What a binder needs to recognise NusB

A lone tryptophan sits in a loop at the binding site on NusB, a bacterial transcription antitermination protein. Near it in the chain come an arginine, a glutamate and two prolines, offering both charge and nonpolar surface. Here a 94-residue minibinder is altered round by round, and each variant is compared with the best design so far, the incumbent. Every structure and binding change described is a computer model's prediction rather than an observation.

Target: MNHLQDTTIKSPSPPFAGKRRARVLAVQCLYNIALTPENVKPANHIIADILAYGANASEELDQQYFLSLIKSAYSNISSLHKNLQKYLANGWKVGRLPEPIQAILVLAAYELIYNFEVPVRILINEYIEITKIFNHPGEAGFVNSILDKISKEFSREQ

Starting binder: DLDFDDDDNEEDFERFIRRFARAMRRFNRRFGGFSDDDDFEDYFDGMRAMERMIKNARRNGLLKNPRHRRRLKRLMQKLMGFSPEFLRFLFFAV

Here is the predicted structure of the unmutated complex.
Amino acid sequence: MNHLQDTTIKSPSPPFAGKRRARVLAVQCLYNIALTPENVKPANHIIADILAYGANASEELDQQYFLSLIKSAYSNISSLHKNLQKYLANGWKVGRLPEPIQAILVLAAYELIYNFEVPVRILINEYIEITKIFNHPGEAGFVNSILDKISKEFSREQ
Amino acid sequence: DLDFDDDDNEEDFERFIRRFARAMRRFNRRFGGFSDDDDFEDYFDGMRAMERMIKNARRNGLLKNPRHRRRLKRLMQKLMGFSPEFLRFLFFAV
Repeated sequence: MNHLQDTTIKSPSPPFAGKRRARVLAVQCLYNIALTPENVKPANHIIADILAYGANASEELDQQYFLSLIKSAYSNISSLHKNLQKYLANGWKVGRLPEPIQAILVLAAYELIYNFEVPVRILINEYIEITKIFNHPGEAGFVNSILDKISKEFSREQ
Repeated sequence: DLDFDDDDNEEDFERFIRRFARAMRRFNRRFGGFSDDDDFEDYFDGMRAMERMIKNARRNGLLKNPRHRRRLKRLMQKLMGFSPEFLRFLFFAV
């Protein structure tokens, strides 16, 4: 847990709700990219369009956080998929998972590995709550077990 | 009976939506009472099959029409109870 330094931004918007909205939007963005053939619409056009819709829908959206998150995760997506493979049981392939689950795991893994500003338990909870959007309690447990394994490997000594 | 060029895309969408509805009904028969004993692998495989159908429909231009996207959204909501947040991605086809 390591975001104690941001005293100046706690009063104004965007608050932590703006970052939560950014994470939800990033999951939706990766999902849309996955379901859109590249020759139909390139990923960078999808990111721009989804940002525009997200910004119009919510003044609380942390747009900078969204852009940083989605661009970084997408540019590392092959590496993140390979890293995730280690935590799947019984010869599962990441590509066999439903696209929303793949997007959640990619974004959560990215933040657990590279975002030292947010405590691990908060990151895990955020992505578990996002997983519940998809209506099955078992999916949340599946995601939680994987994120727990990632957090133990990338335990940040504080 | 009307022979409009736009109706070819409409006929293709009607075929897609019927196949998708059949796939969703089959999925719901098997997993509608999902419990702790259900096999997550088969559940995930069923979700992936439906996602491939959506991707192919986008490849064929069937989801450019907002009315087609709304019909797909309503079908998914009716048959599987997907949340509005999950379904919102279907509006990003611009």

The binder's second helix runs past the target's W92, its R96 to P100 stretch and its L35. The fourth helix and flanking loops meet the target's Y31, N32 and F134. Below, changed residues always belong to the binder, and the residues they touch belong to the target.

1. R88, in the fourth helix, grazes target Q28, while the loop residue F92 rests on I50 and Y53. How do R88->S and F92->N affect recognition? Predicted recognition suffers badly, and no reliable pose emerges. Two large side chains give way to small polar ones, but without a pose the cause stays unclear.

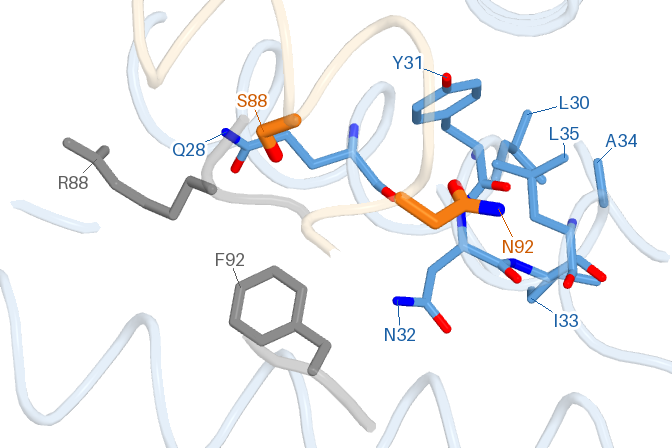
R88->S and F92->N laid onto the earlier pose near target Q28, Y31 and N32, with old side chains gray, new ones orange and target residues blue. In every panel, a dashed line is a polar contact in that particular model; the description keeps to bonds found in a majority of the models.

2. S83, in a loop, touches target I133 and hydrogen-bonds to its backbone; F91, also in a loop, has no lasting contact. Do S83->L and F91->I compromise binding? Yes, severely, in the prediction, and the model cannot place the binder with confidence. Leucine cannot make serine's side-chain hydrogen bond, which may matter, though F91->I could also be responsible.

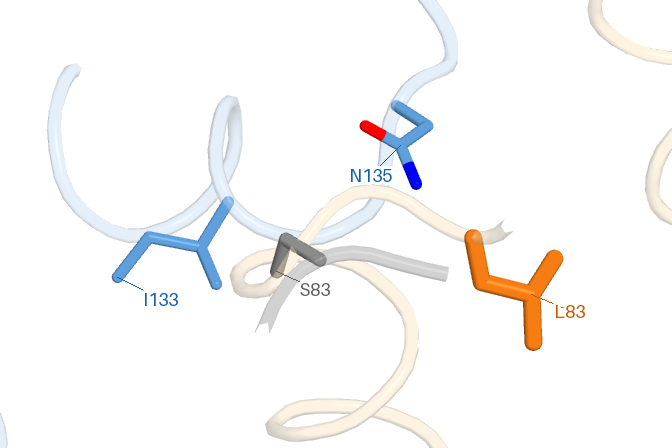
S83->L laid onto the earlier pose beside target I133 and N135.

3. In the second helix, R48 lies along target R96 to E99, bonding to the G95 backbone and forming a salt bridge with E99. R58 hydrogen-bonds to T36. After R48->K and R58->I, is binding more or less avid? More avid, the model suggests, and this variant becomes the incumbent. K48 keeps the salt bridge and the G95 bond and adds a bond to the L97 backbone, while I58 settles against L35. Keeping the charge while adding a nonpolar contact plausibly helps, though the two effects are not separated.

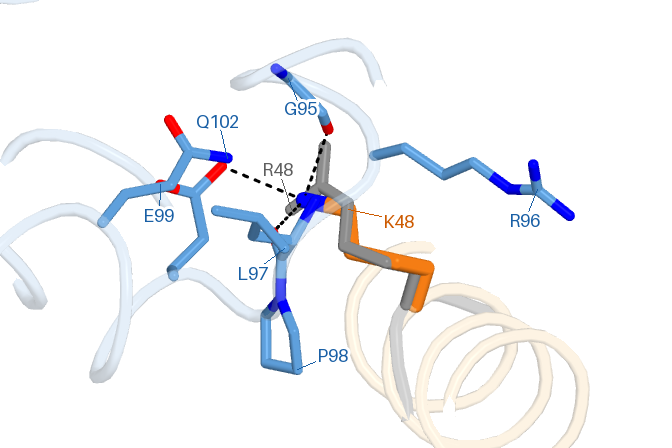
R48->K beside target G95, R96, L97 and E99.

4. I54, in the second helix, only brushes target L35, and the loop residue L90 brushes N32. Is the variant with I54->W and L90->T predicted to improve on the incumbent? No, it is a step backward. W54 packs against L35, and T90 skims Y31, N32 and L35. Binder K55 gains a salt bridge to E99 but loses A34 and P37, so the bulky tryptophan may be displacing its neighbour.

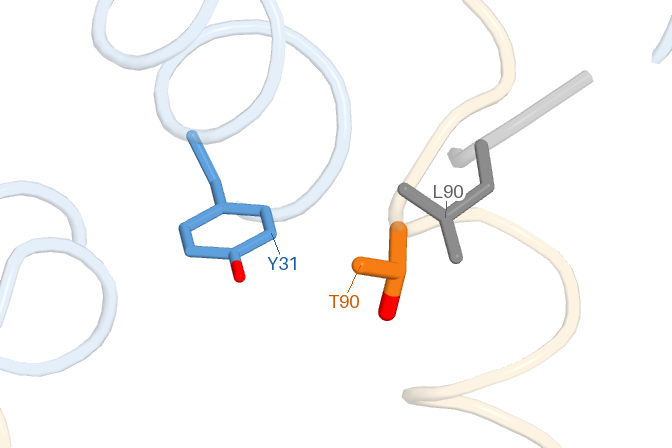
L90->T next to target Y31.

5. F40, in the second helix, lies on target G138 and F142; F86, in the fourth, lies against Y31, P100 and F134. What do F40->Y and F86->Y do to recognition? It looks essentially the same in the model, so the incumbent stays. Y40 keeps F142 and bonds to the G138 backbone, while Y86 keeps all three partners and bonds to Y31 through its own backbone. The added hydroxyls seem tolerated but bring no net gain.

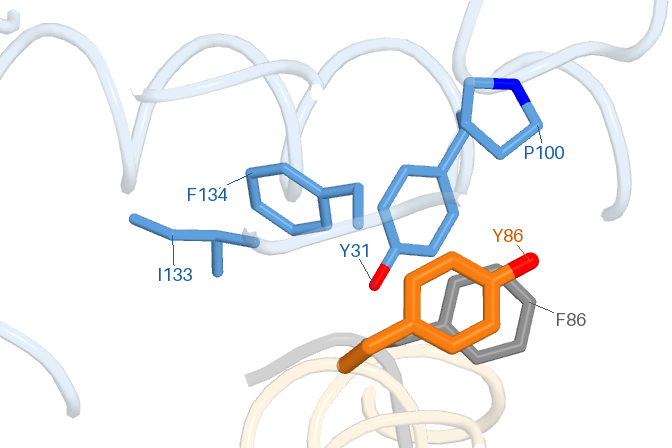
F86->Y among target Y31, P100, I133 and F134.

6. Do F40->L and F86->L, which remove the rings from those same two patches, compromise binding? No, predicted binding matches the incumbent's. L40 retains only F142 and L86 only F134. Apparently a smaller nonpolar side chain suffices at both places.

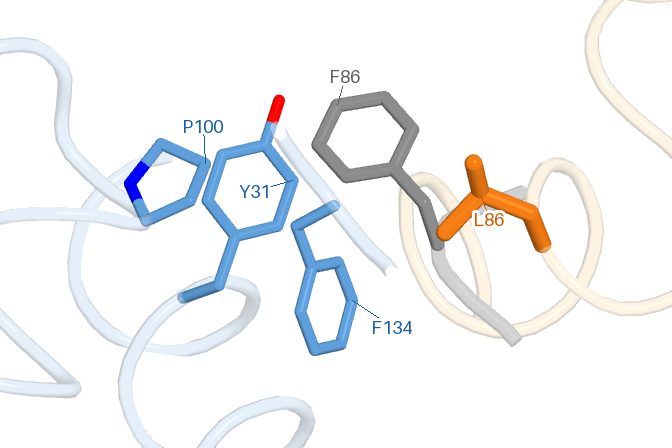
F86->L with target Y31, P100 and F134.

7. F34, in a loop, leans on target H136, and F86 sits against Y31, P100 and F134. After F34->I and F86->Y, does the binder hold on more or less avidly? Neither; computed binding looks unchanged. I34 hardly reaches H136, and Y86 hydrogen-bonds to Y31 and keeps F134 but leaves P100. Close packing on H136 by this loop seems dispensable.

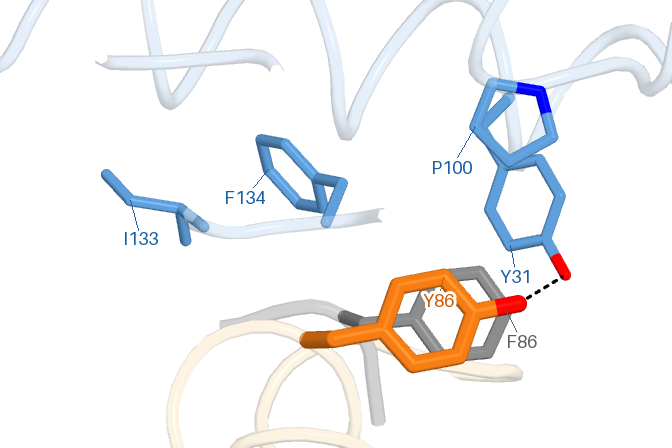
F86->Y near target Y31, P100 and F134.

8. F40 covers target G138 and F142, while K48 pairs with E99 and bonds to the G95 and L97 backbone. Would F40->Q with K48->Y be expected to improve on the incumbent? No, it falls behind. Q40 scarcely meets G138, and Y48 merely rests on R96. Binder K55 picks up E99 but lets go of P37. Losing either the nonpolar cover on F142 or the lysine's polar bonds could explain the decline.

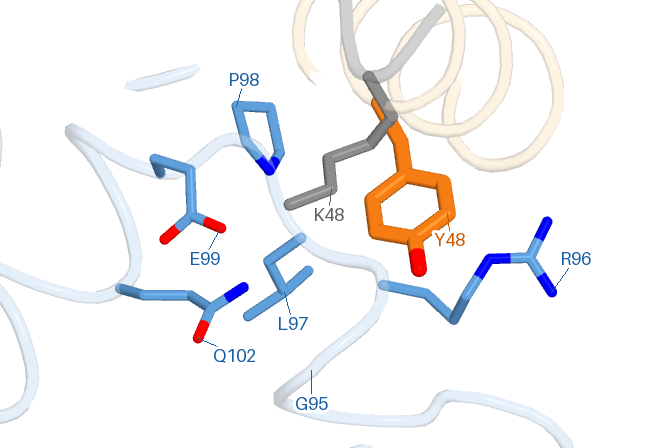
K48->Y along target G95 to E99.

9. Y43, in the second helix, touches target H136 and hydrogen-bonds to E139, and K48 bridges to E99. How does recognition respond to Y43->H and K48->E? It is predicted to suffer. H43 keeps E139 but loses H136. E48 forms a salt bridge with R96 instead and gives up both backbone bonds, while binder K55 again trades A34 and P37 for E99. A positive charge probably suits position 48 better, since it can serve both a glutamate and backbone carbonyls, though Y43->H may contribute.

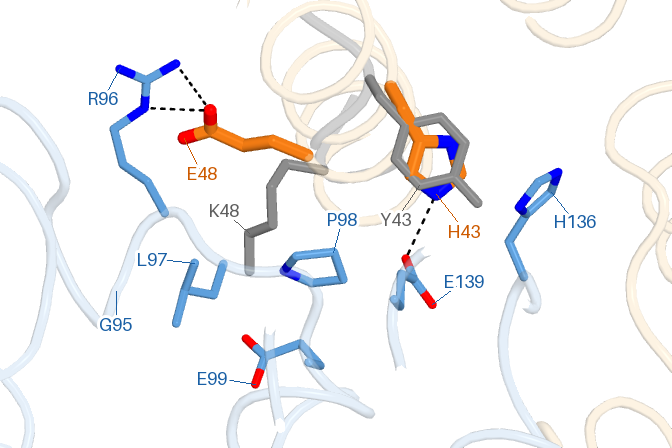
K48->E and Y43->H with target R96, E99, H136 and E139.

10. F86 meets target Y31, P100 and F134, and F92 meets D49, I50 and Y53. Do F86->W and F92->Q weaken binding? No, the model puts the variant level with the incumbent. W86 keeps all three partners, while Q92 keeps only Y53. Position 86 seems to have room to spare, and losing the ring at 92 is probably not the whole explanation for round 1.

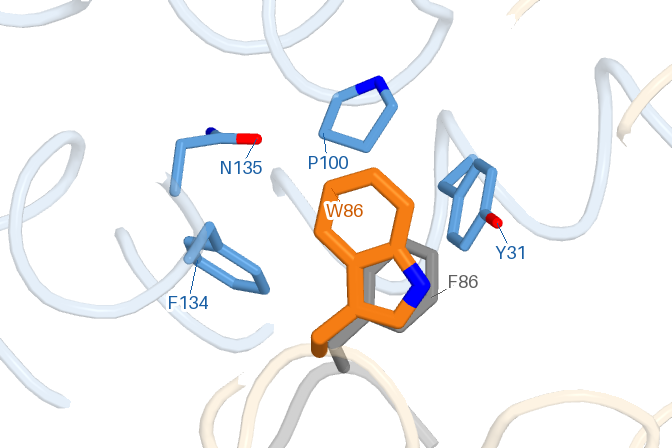
F86->W against target Y31, P100 and F134.

11. F89, in the fourth helix, bonds to target N32 through its backbone, a turn from F86 on its Y31, P100 and F134 patch. After F86->Y and F89->R, is binding more or less avid? Apparently neither, as modelled. Y86 touches only F134. R89 keeps the N32 bond, adds bonds to Q28 and reaches F134. These extra contacts bring no net benefit, perhaps because Y86 gives up others.

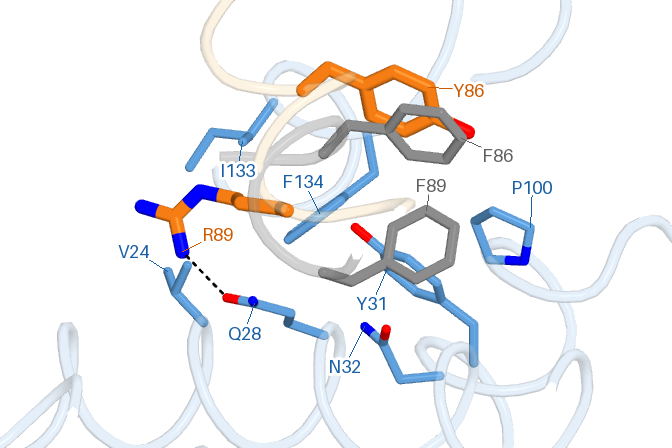
F89->R and F86->Y near target Q28, Y31, N32 and F134.

12. E51, in the second helix, fits against target L35, P98 and E99 and hydrogen-bonds to the E99 backbone, despite the like charges. F82, in a loop, grazes F134. Are E51->F and F82->L predicted to be an improvement? No, they are a large step backward, with no trustworthy pose. A ring at 51 cannot make that bond and may crowd the site, although F82->L could share the blame.

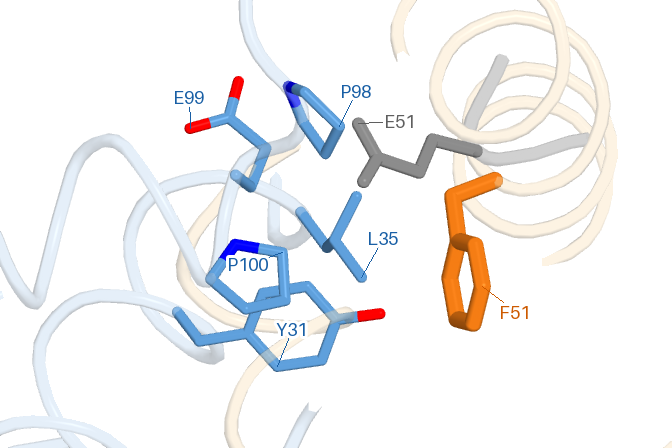
E51->F laid onto the earlier pose among target L35, P98, E99 and P100.

13. F34 rests on target H136, and K48 engages G95, R96, L97 and E99. What effect do F34->R and K48->R have on recognition? Essentially none is predicted. R34 still lies on H136. R48 keeps the salt bridge and the G95 bond, exchanging the L97 bond for contact with P98. Either positive residue seems to serve here.

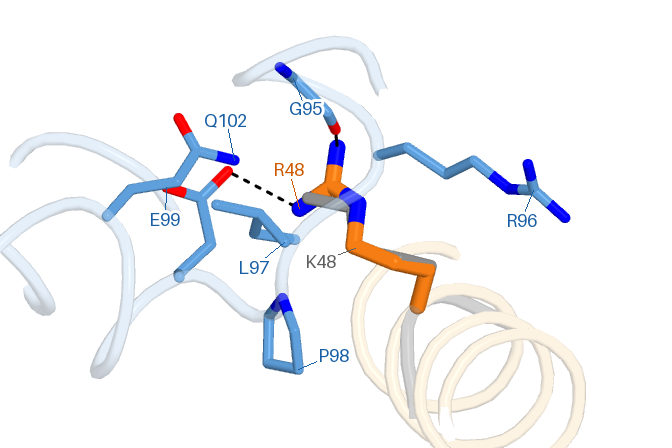
K48->R beside target G95, L97, P98 and E99.

14. K48 bridges to target E99, and F92 lies on D49, I50 and Y53. Does K48->R with F92->I compromise binding? No, computed binding holds level. R48 again pairs with E99, and I92 retains I50 and Y53. With arginine twice matching lysine, the gain in round 3 may owe more to R58->I, though that change is never tested alone.

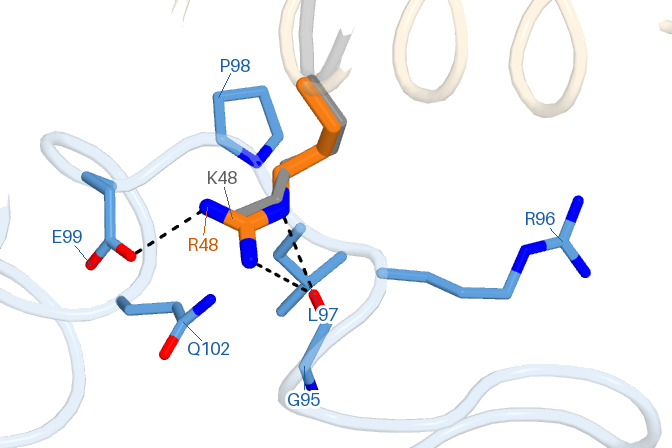
K48->R with target G95, R96, P98 and E99.

15. F34 touches target H136, while E51 sits against L35, P98 and the E99 backbone. After F34->Y and E51->I, is the target bound more or less avidly? Less avidly, the model suggests, and the pose shifts. Y34 adds P137, but I51 reaches only P100, and binder K55 loses A34 and P37. Since position 34 tolerates other changes, the missing hydrogen bond at 51 is the likelier cause.

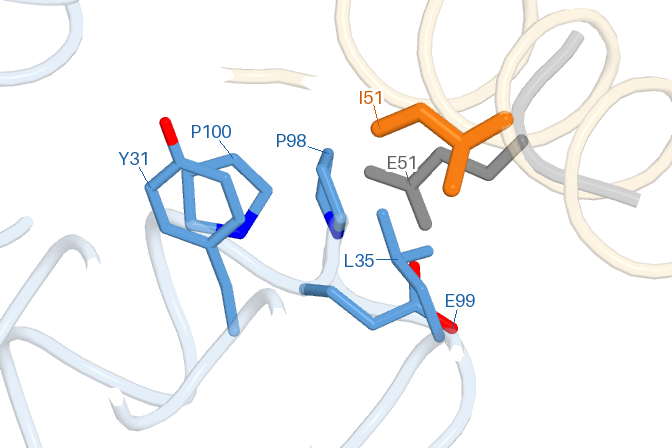
E51->I near target L35, P98, E99 and P100.

16. E51 bonds to the target's E99 backbone close to that residue's negative charge, and R88 now rests on Y53. Should E51->Q with R88->I improve on the incumbent? No, the prediction is worse. Q51 keeps the bond but loses L35, I88 touches Q28 and Y53, and binder K48 and K55 slip off L97 and P37. Removing the like charge brings no visible reward; glutamate may help position the two lysines, or the loss of R88 may be the cost.

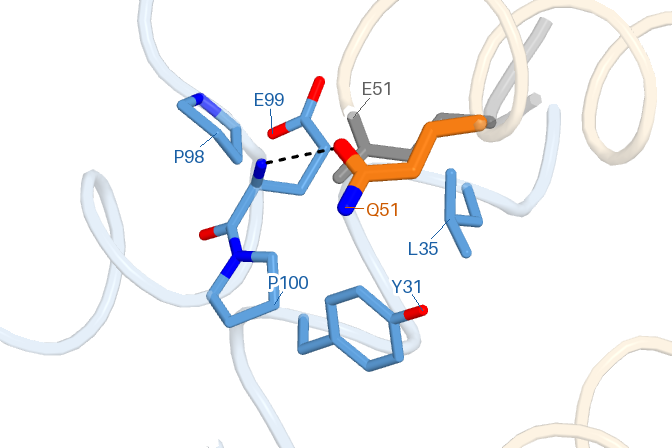
E51->Q beside target L35, P98 and E99.

17. M47, in the second helix, lies on target P98, and F89 holds N32 through its backbone. How do M47->I and F89->G affect recognition? Predicted recognition improves, making this the new incumbent. I47 keeps P98 and G89 keeps the N32 bond, which needs no side chain. Binder S83 moves from I133 to F134, bonding to its backbone, as F86 leaves F134 and I58 meets P37. Dropping the ring may let the fourth helix settle differently, or isoleucine may fit the proline better; neither change is isolated.

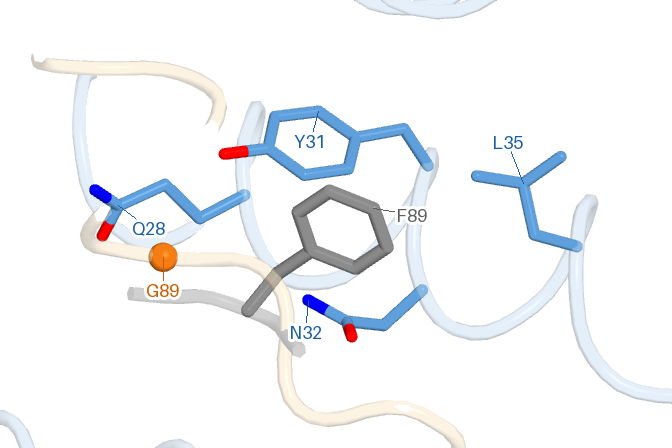
F89->G near target Q28, Y31, N32 and L35.

18. E51 contacts target L35, P98 and E99, and F86 now lies against Y31, L35 and P100. Do E51->D and F86->K compromise binding? Yes, according to the model. D51 keeps the E99 backbone bond and adds one to Y31, but loses L35 and P98. K86 touches only F134. Aspartate may be too short to cover the same surface, and lysine's charge probably suits the nonpolar patch poorly.

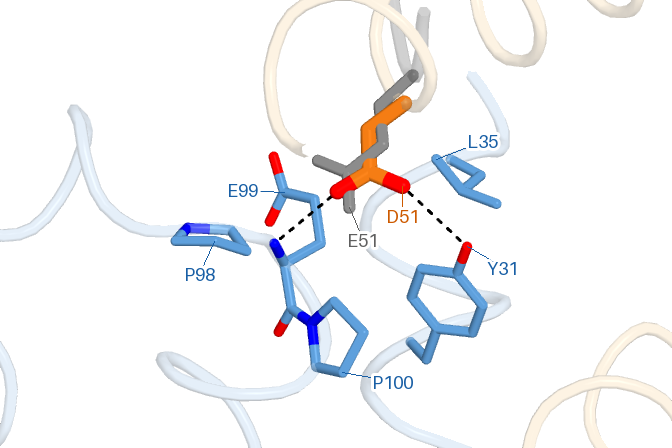
E51->D among target Y31, L35, P98 and E99.

The best design overall comes from round 17 and carries M47->I, R48->K, R58->I and F89->G. It has a confidently modelled interface and is predicted to bind far better than the starting design.

Final binder: DLDFDDDDNEEDFERFIRRFARAMRRFNRRFGGFSDDDDFEDYFDGIKAMERMIKNAIRNGLLKNPRHRRRLKRLMQKLMGFSPEFLRGLFFAV

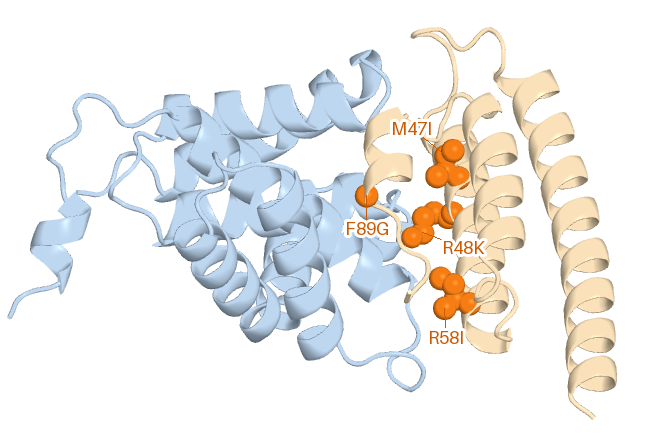
The final complex, with the target pale blue, the binder pale orange and side chains that differ from the start as orange spheres.

The predictions favor a second helix that combines nonpolar packing with a few well-placed polar bonds. Binder F44, never varied, spans target W92, L97, P98, I101 and F142, while E41 meets W92 and D45 pairs with R96. Isoleucines at 47 and 58 cover the target's P98 and P37, and position 40 accepts phenylalanine, tyrosine or leucine. Position 48 appears to need lysine or arginine facing target E99. Glutamate is favored at 51 despite its like-charged neighbour: every variant replacing it fares worse, although each carries a second change.

Around the fourth helix, the models favor a sizeable uncharged residue at 86 near target Y31, serine at 83 for a bond to the target backbone, and a backbone bond from 89 to target N32, for which glycine is enough. Positions 34 and 92 tolerate several side chains. The predictions argue for caution over removing the positive charge at 48, replacing R88, or adding bulk at 54. Several weaker variants also pull binder K55 away from target A34 and P37, so those contacts look worth preserving.